Q: A lone tryptophan sits among the helical residues of the site on our target, a bacterial YCII-related domain-containing protein. What suits a nanobody here?

Target: MKSTFVAISSASLNRDSSKGAREQPFWDEHAAFIDRLVDEGFILMGGPLVGEAGMPHGALLIVKAEDENEVREKLKNDPWFMRGILKLESVKRWEIFIDAKK

Starting nanobody: DVQLVESGGGLVQAGGSLRVSCAASGRTSNLLGMGWFRQAPGKEREFVAAIRWIVGSTYYADSVKGRFTISRDSAKNTVYLQMNSLKPEDTAVYYCAASELFFGGRNYIEDKYNYWGQGTQVTVSS

A: All structures and binding outcomes here are computed, not measured. Numbering runs sequentially along each chain, without an antibody scheme. Each round mutates the binder's best design so far, the parent sequence.

Q: True or false: with Asn30Pro in CDR1 and Asn107Thr in CDR3, the nanobody binds less well than at the start.

A: False; predicted binding improves, and both mutations carry forward. The starting design has no reliable placement, whereas Pro30 now rests against target Arg22 and hydrogen-bonds to it through the backbone. Thr107 makes no lasting contact. Proline may stiffen the loop, but neither mutation is tested alone.

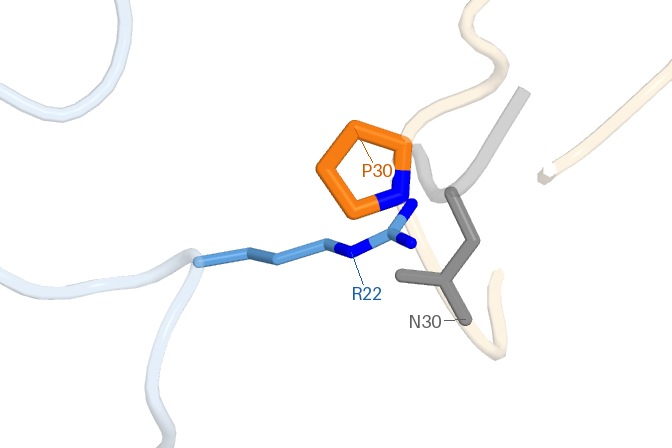
Asn30Pro beside target Arg22, with the old side chain gray, the new orange and the target blue. Only one of the repeated predictions is pictured each time, with dashes for its possible hydrogen bonds; the text follows the consensus of the predictions, so the two can differ.

Q: What's the binding outcome of Phe102Thr and Phe103Leu in CDR3?

A: A large predicted reduction, with no dependable pose. In the parent sequence, Phe102 lies against target Trp27, Ala31, Ile34 and Asp35, while Phe103 only grazes Val38. Threonine is probably too small to cover that mostly nonpolar patch.

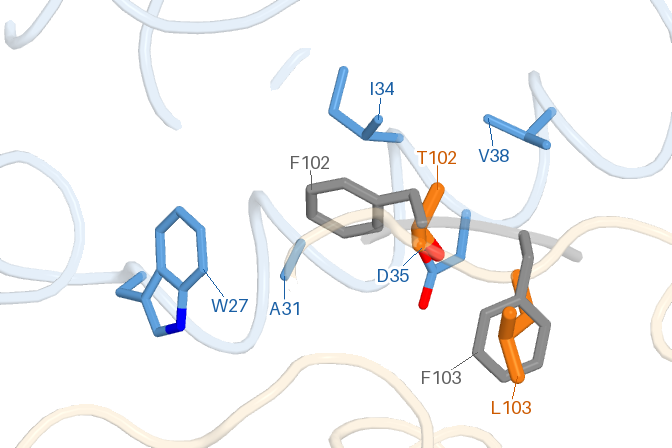
Phe102Thr and Phe103Leu with target Trp27, Ala31, Ile34, Asp35 and Val38.

Q: Following Leu32Trp in CDR1 and Arg52Asn in CDR2, how does binding compare?

A: It is predicted to be far worse, and the pose becomes uncertain. Arg52 forms salt bridges with target Asp35 and Asp39, which neutral asparagine cannot supply. Leu32 brushes target Arg22 and Trp27, where tryptophan may fit poorly.

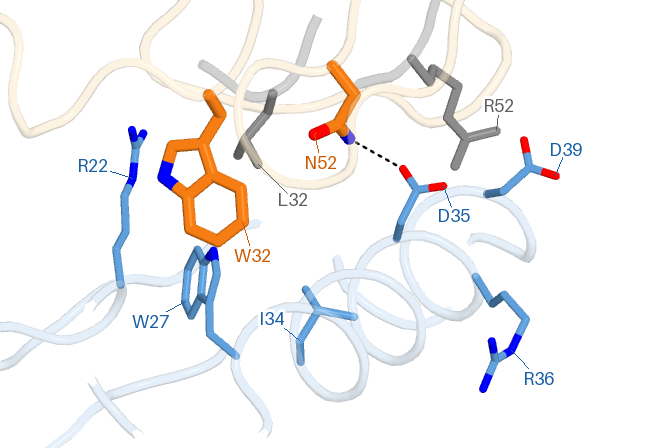
Arg52Asn and Leu32Trp with target Arg22, Trp27, Asp35 and Asp39.

Q: Leu32Tyr with Ile54Val in CDR2: keep or toss?

A: Toss; modelled binding worsens. Ile54 sits against target Asp28 and Ala32, and valine shortens it while tyrosine enlarges binder position 32. Without a trustworthy pose, the cause stays open.

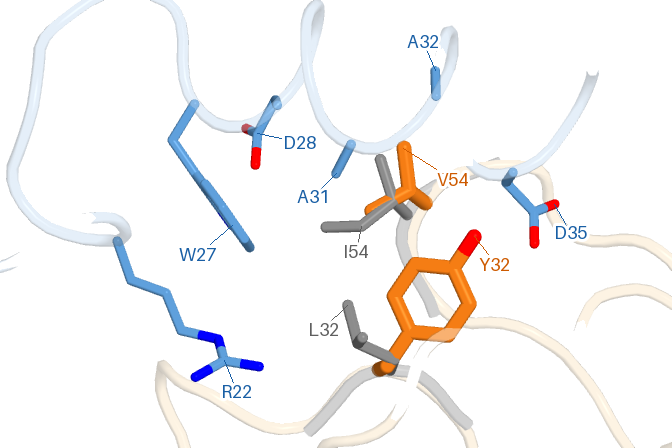
Ile54Val and Leu32Tyr with target Arg22, Trp27, Asp28 and Ala32.

Q: After Val55Gly in CDR2 and Phe102Tyr, does the binder attach better?

A: No, far less well in the prediction, with no settled placement. Glycine removes the side chain touching target Ala32, and tyrosine adds a hydroxyl that may be costly to bury in the nonpolar patch.

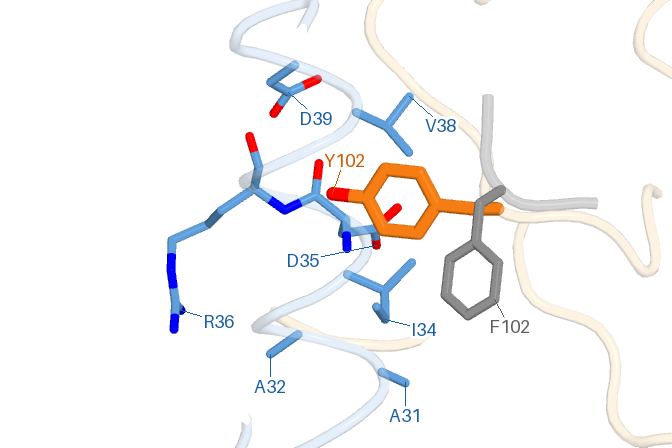
Phe102Tyr, laid onto the parent sequence's pose, near target Ala31, Ile34 and Asp35.

Q: Would swapping in Pro30Asp, Arg52Lys and Phe103Leu improve our hit?

A: Yes, a predicted improvement, giving a new parent sequence. Asp30 retains the backbone hydrogen bond to target Arg22. Lys52 keeps the salt bridge to target Asp35, but loses arginine's bond to that residue's backbone and its bridge to Asp39. Leu103 skims target Asp35 and Val38.

New backbone hydrogen bonds, from binder Ser29 to target Arg22 and binder Gly104 to target Asp35, may outweigh those losses. Since Phe103Leu is tolerated here, Phe102Thr looks the likelier culprit in round two.

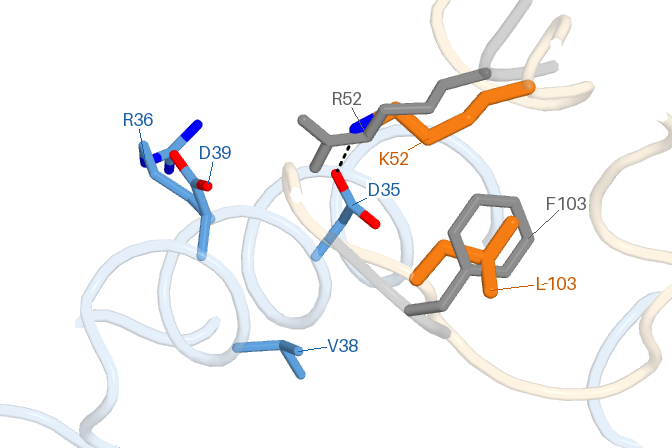
Arg52Lys and Phe103Leu with target Asp35, Val38 and Asp39.

Q: True or false: with Leu31Ile in CDR1, Phe102Asn and Gly104Glu, binding falls below the parent sequence's.

A: True, it is predicted to fall steeply, leaving no clear pose. Leu31 only brushes target Arg22, so the others seem likelier causes. Polar asparagine replaces the packing ring, and glutamate brings negative charge where Gly104 bonds to the target's acidic Asp35.

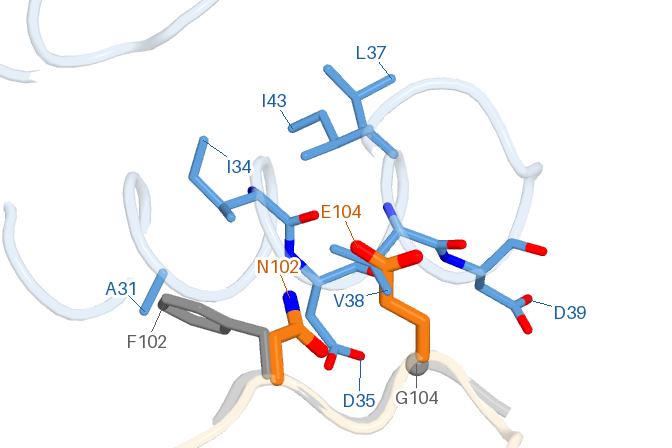
Phe102Asn and Gly104Glu, laid onto the parent sequence's pose, near target Ile34, Asp35 and Asp39.

Q: What's the outcome of Ser29Ala, Phe102Pro and Leu103Thr?

A: A large reduction in computed binding, with no reliable placement. Proline removes the ring covering target Ala31, Ile34 and Asp35 and may bend CDR3. Changes at binder Ser29, bonded to target Arg22, and Leu103, near target Val38, could also contribute.

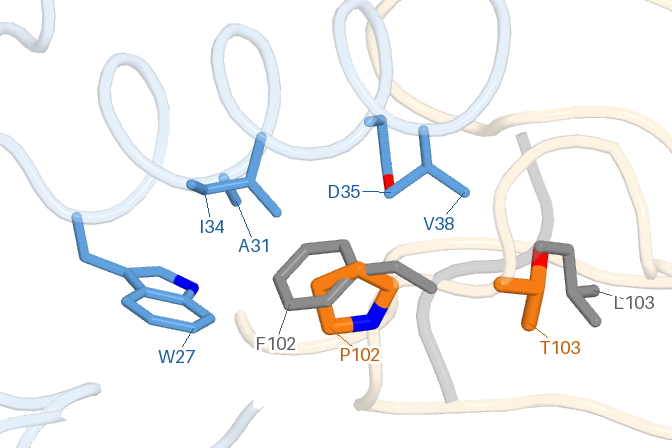
Phe102Pro and Leu103Thr with target Ala31, Ile34, Asp35 and Val38.

Q: Following Leu31Ile and, in CDR3, Leu101Gln, how does the binder compare?

A: It is expected to bind worse than the parent sequence. Binder residue 31 still grazes target Arg22, and 101 has no steady contact before or after. Lys52 gains a salt bridge to target Asp39, but Gly104 loses its bond to target Asp35, suggesting that CDR3 shifts.

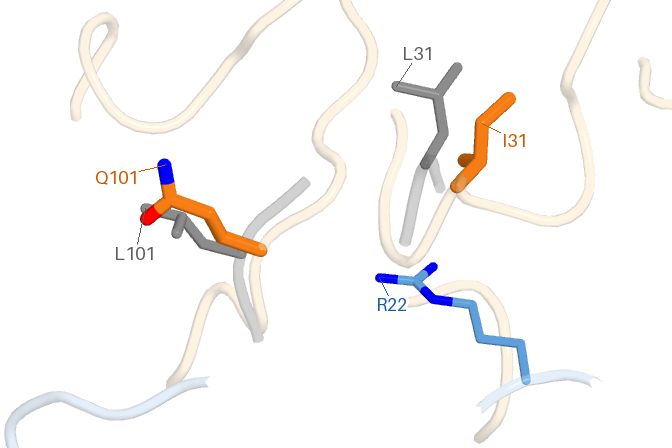
Leu31Ile and Leu101Gln with target Arg22.

Q: Leu103Pro and Gly105Arg in CDR3: keep or toss?

A: Toss; predicted binding weakens. Arg105 keeps glycine's backbone bond to target Asp39 and adds packing there, and Lys52 gains a bridge to it. However, Pro103 no longer reaches target Val38, and Ser29 loses its bond to target Arg22. Extra contact with Asp39 apparently does not compensate.

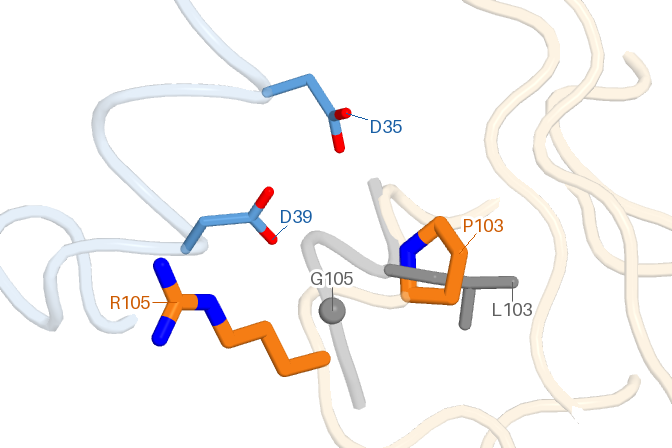
Gly105Arg and Leu103Pro with target Asp35 and Asp39.

Q: Does the binder attach better after Ser29Asp, Leu32Asn and Ile54Leu?

A: No, modelled attachment is much poorer, and the pose is unresolved. In the parent sequence, Ser29 bonds to target Arg22, Leu32 skims Arg22 and Trp27, and Ile54 nestles against target Trp27, Asp28 and Ala31. Added polarity or altered branching could upset that fit.

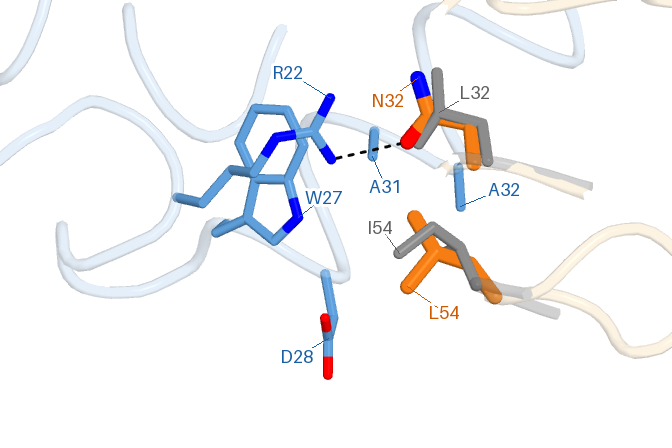
Ile54Leu and Leu32Asn with target Arg22, Trp27, Asp28 and Ala31.

Q: Would switching to Leu31Ala with Ile54Val improve our hit?

A: No, it's a predicted lateral change, so the parent sequence stays. The new alanine still grazes target Arg22. Val54 holds target Asp28 and Ala31 but gives up Trp27, which binder Phe102 picks up. This tolerance points toward Leu32Tyr as round four's problem.

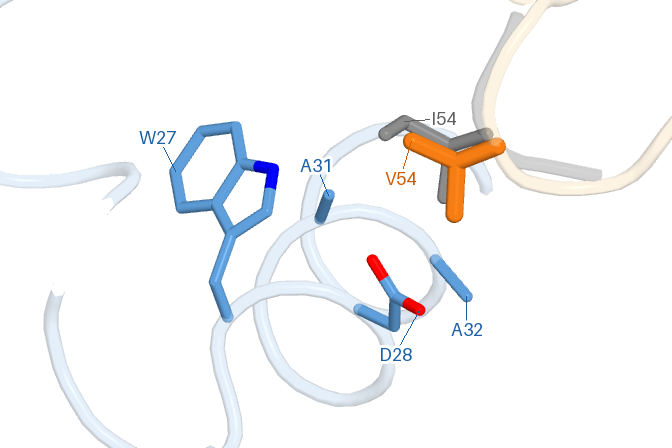
Ile54Val with target Trp27, Asp28, Ala31 and Ala32.

Q: True or false: with Ser29Asp and Leu103Ile, the nanobody no longer binds as well.

A: True, computed binding declines. Despite its complementary charge, Asp29 merely brushes target Arg22, losing the backbone hydrogen bond. Ile103 keeps leucine's light contacts. Binder Phe102 gains target Trp27, while Val55 leaves target Ala32.

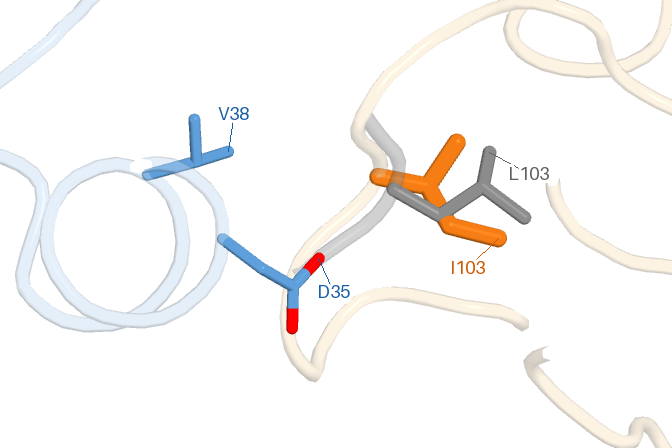
Leu103Ile with target Asp35 and Val38.

Q: What comes of Gly33Ser in CDR1, Leu101Lys and Leu103Phe?

A: A reduction in predicted binding. Binder positions 33 and 101 still lack steady contacts, and 103 still skims target Asp35 and Val38. Phe102 gains target Trp27, but Lys52 and Ile54 lose packing against target Asp35 and Ala31, respectively. No single cause stands out.

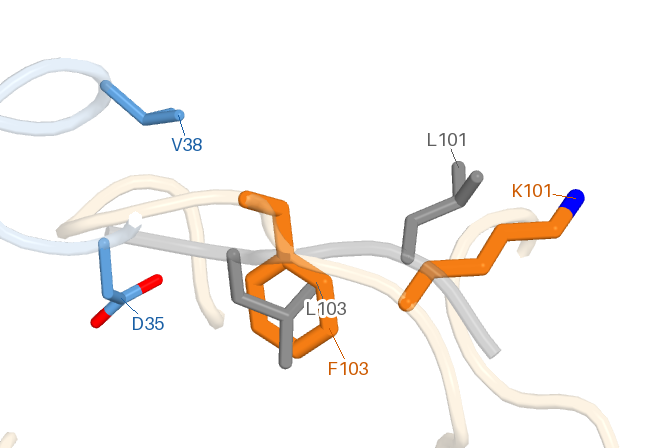
Leu103Phe and Leu101Lys with target Asp35 and Val38.

Q: Following Gly33Thr alone, how does the binder compare?

A: It is predicted to bind better and becomes the parent sequence. Thr33 has no stable target contact, yet Leu103 gains a backbone hydrogen bond to target Asp35, so threonine may act by reshaping the loops. Lys52 and Ile54 lose the same packing as in the previous round, so those losses alone hardly explain that setback.

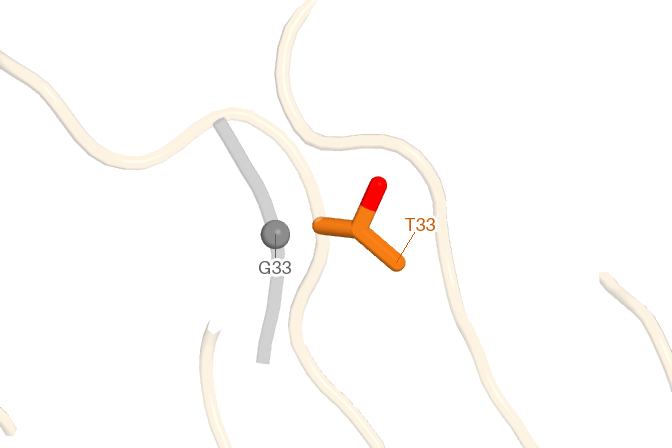
Gly33Thr, with no target residue close enough to draw.

Q: Asp30Ser and Leu31Phe: keep or toss?

A: Keep; modelled binding improves. Ser30 preserves the backbone bond to target Arg22 but gives up a salt bridge that Asp30 makes to it in this parent sequence. Neither leucine nor phenylalanine at binder position 31 touches the target consistently. The contacts don't explain the gain.

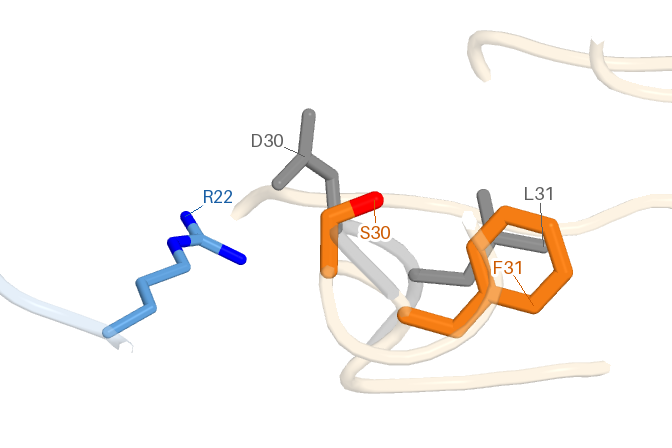
Asp30Ser and Leu31Phe with target Arg22.

Q: Which design is best overall?

A: That one, with a confidently modelled interface and far better predicted binding than the start. It carries Asn30Ser, Leu31Phe, Gly33Thr, Arg52Lys, Phe103Leu and Asn107Thr.

Final nanobody: DVQLVESGGGLVQAGGSLRVSCAASGRTSSFLTMGWFRQAPGKEREFVAAIKWIVGSTYYADSVKGRFTISRDSAKNTVYLQMNSLKPEDTAVYYCAASELFLGGRTYIEDKYNYWGQGTQVTVSS

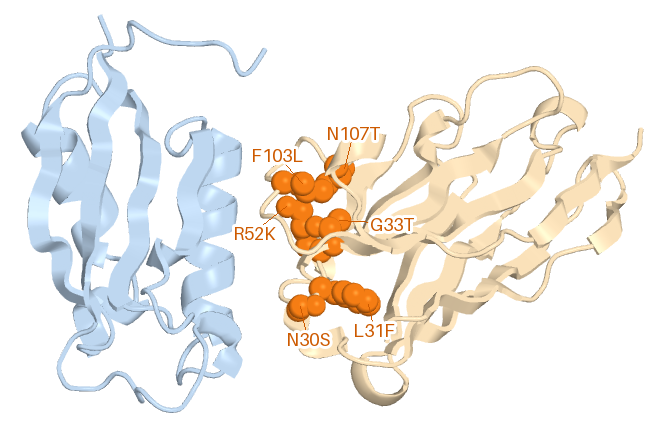
The final complex, target pale blue and binder pale orange, with side chains that differ from the start as orange spheres.

Q: What does this target want from a binder?

A: The predictions favor phenylalanine at binder position 102, covering target Trp27, Ala31, Ile34 and Asp35. They also favor a positive side chain at 52 paired with target Asp35, and isoleucine or valine at 54 against target Asp28. Backbone hydrogen bonds supply the rest: binder 30 to target Arg22, 103 and 104 to Asp35, and 105 to Asp39. Threonine at binder position 33 helps, apparently indirectly.

They argue against replacing binder Phe102 or Leu32, since every such variant loses its pose, and against polar residues at 101, though none of these changes is tested alone. Nor do they reward extra salt bridges to target Asp39 when a backbone hydrogen bond is lost elsewhere.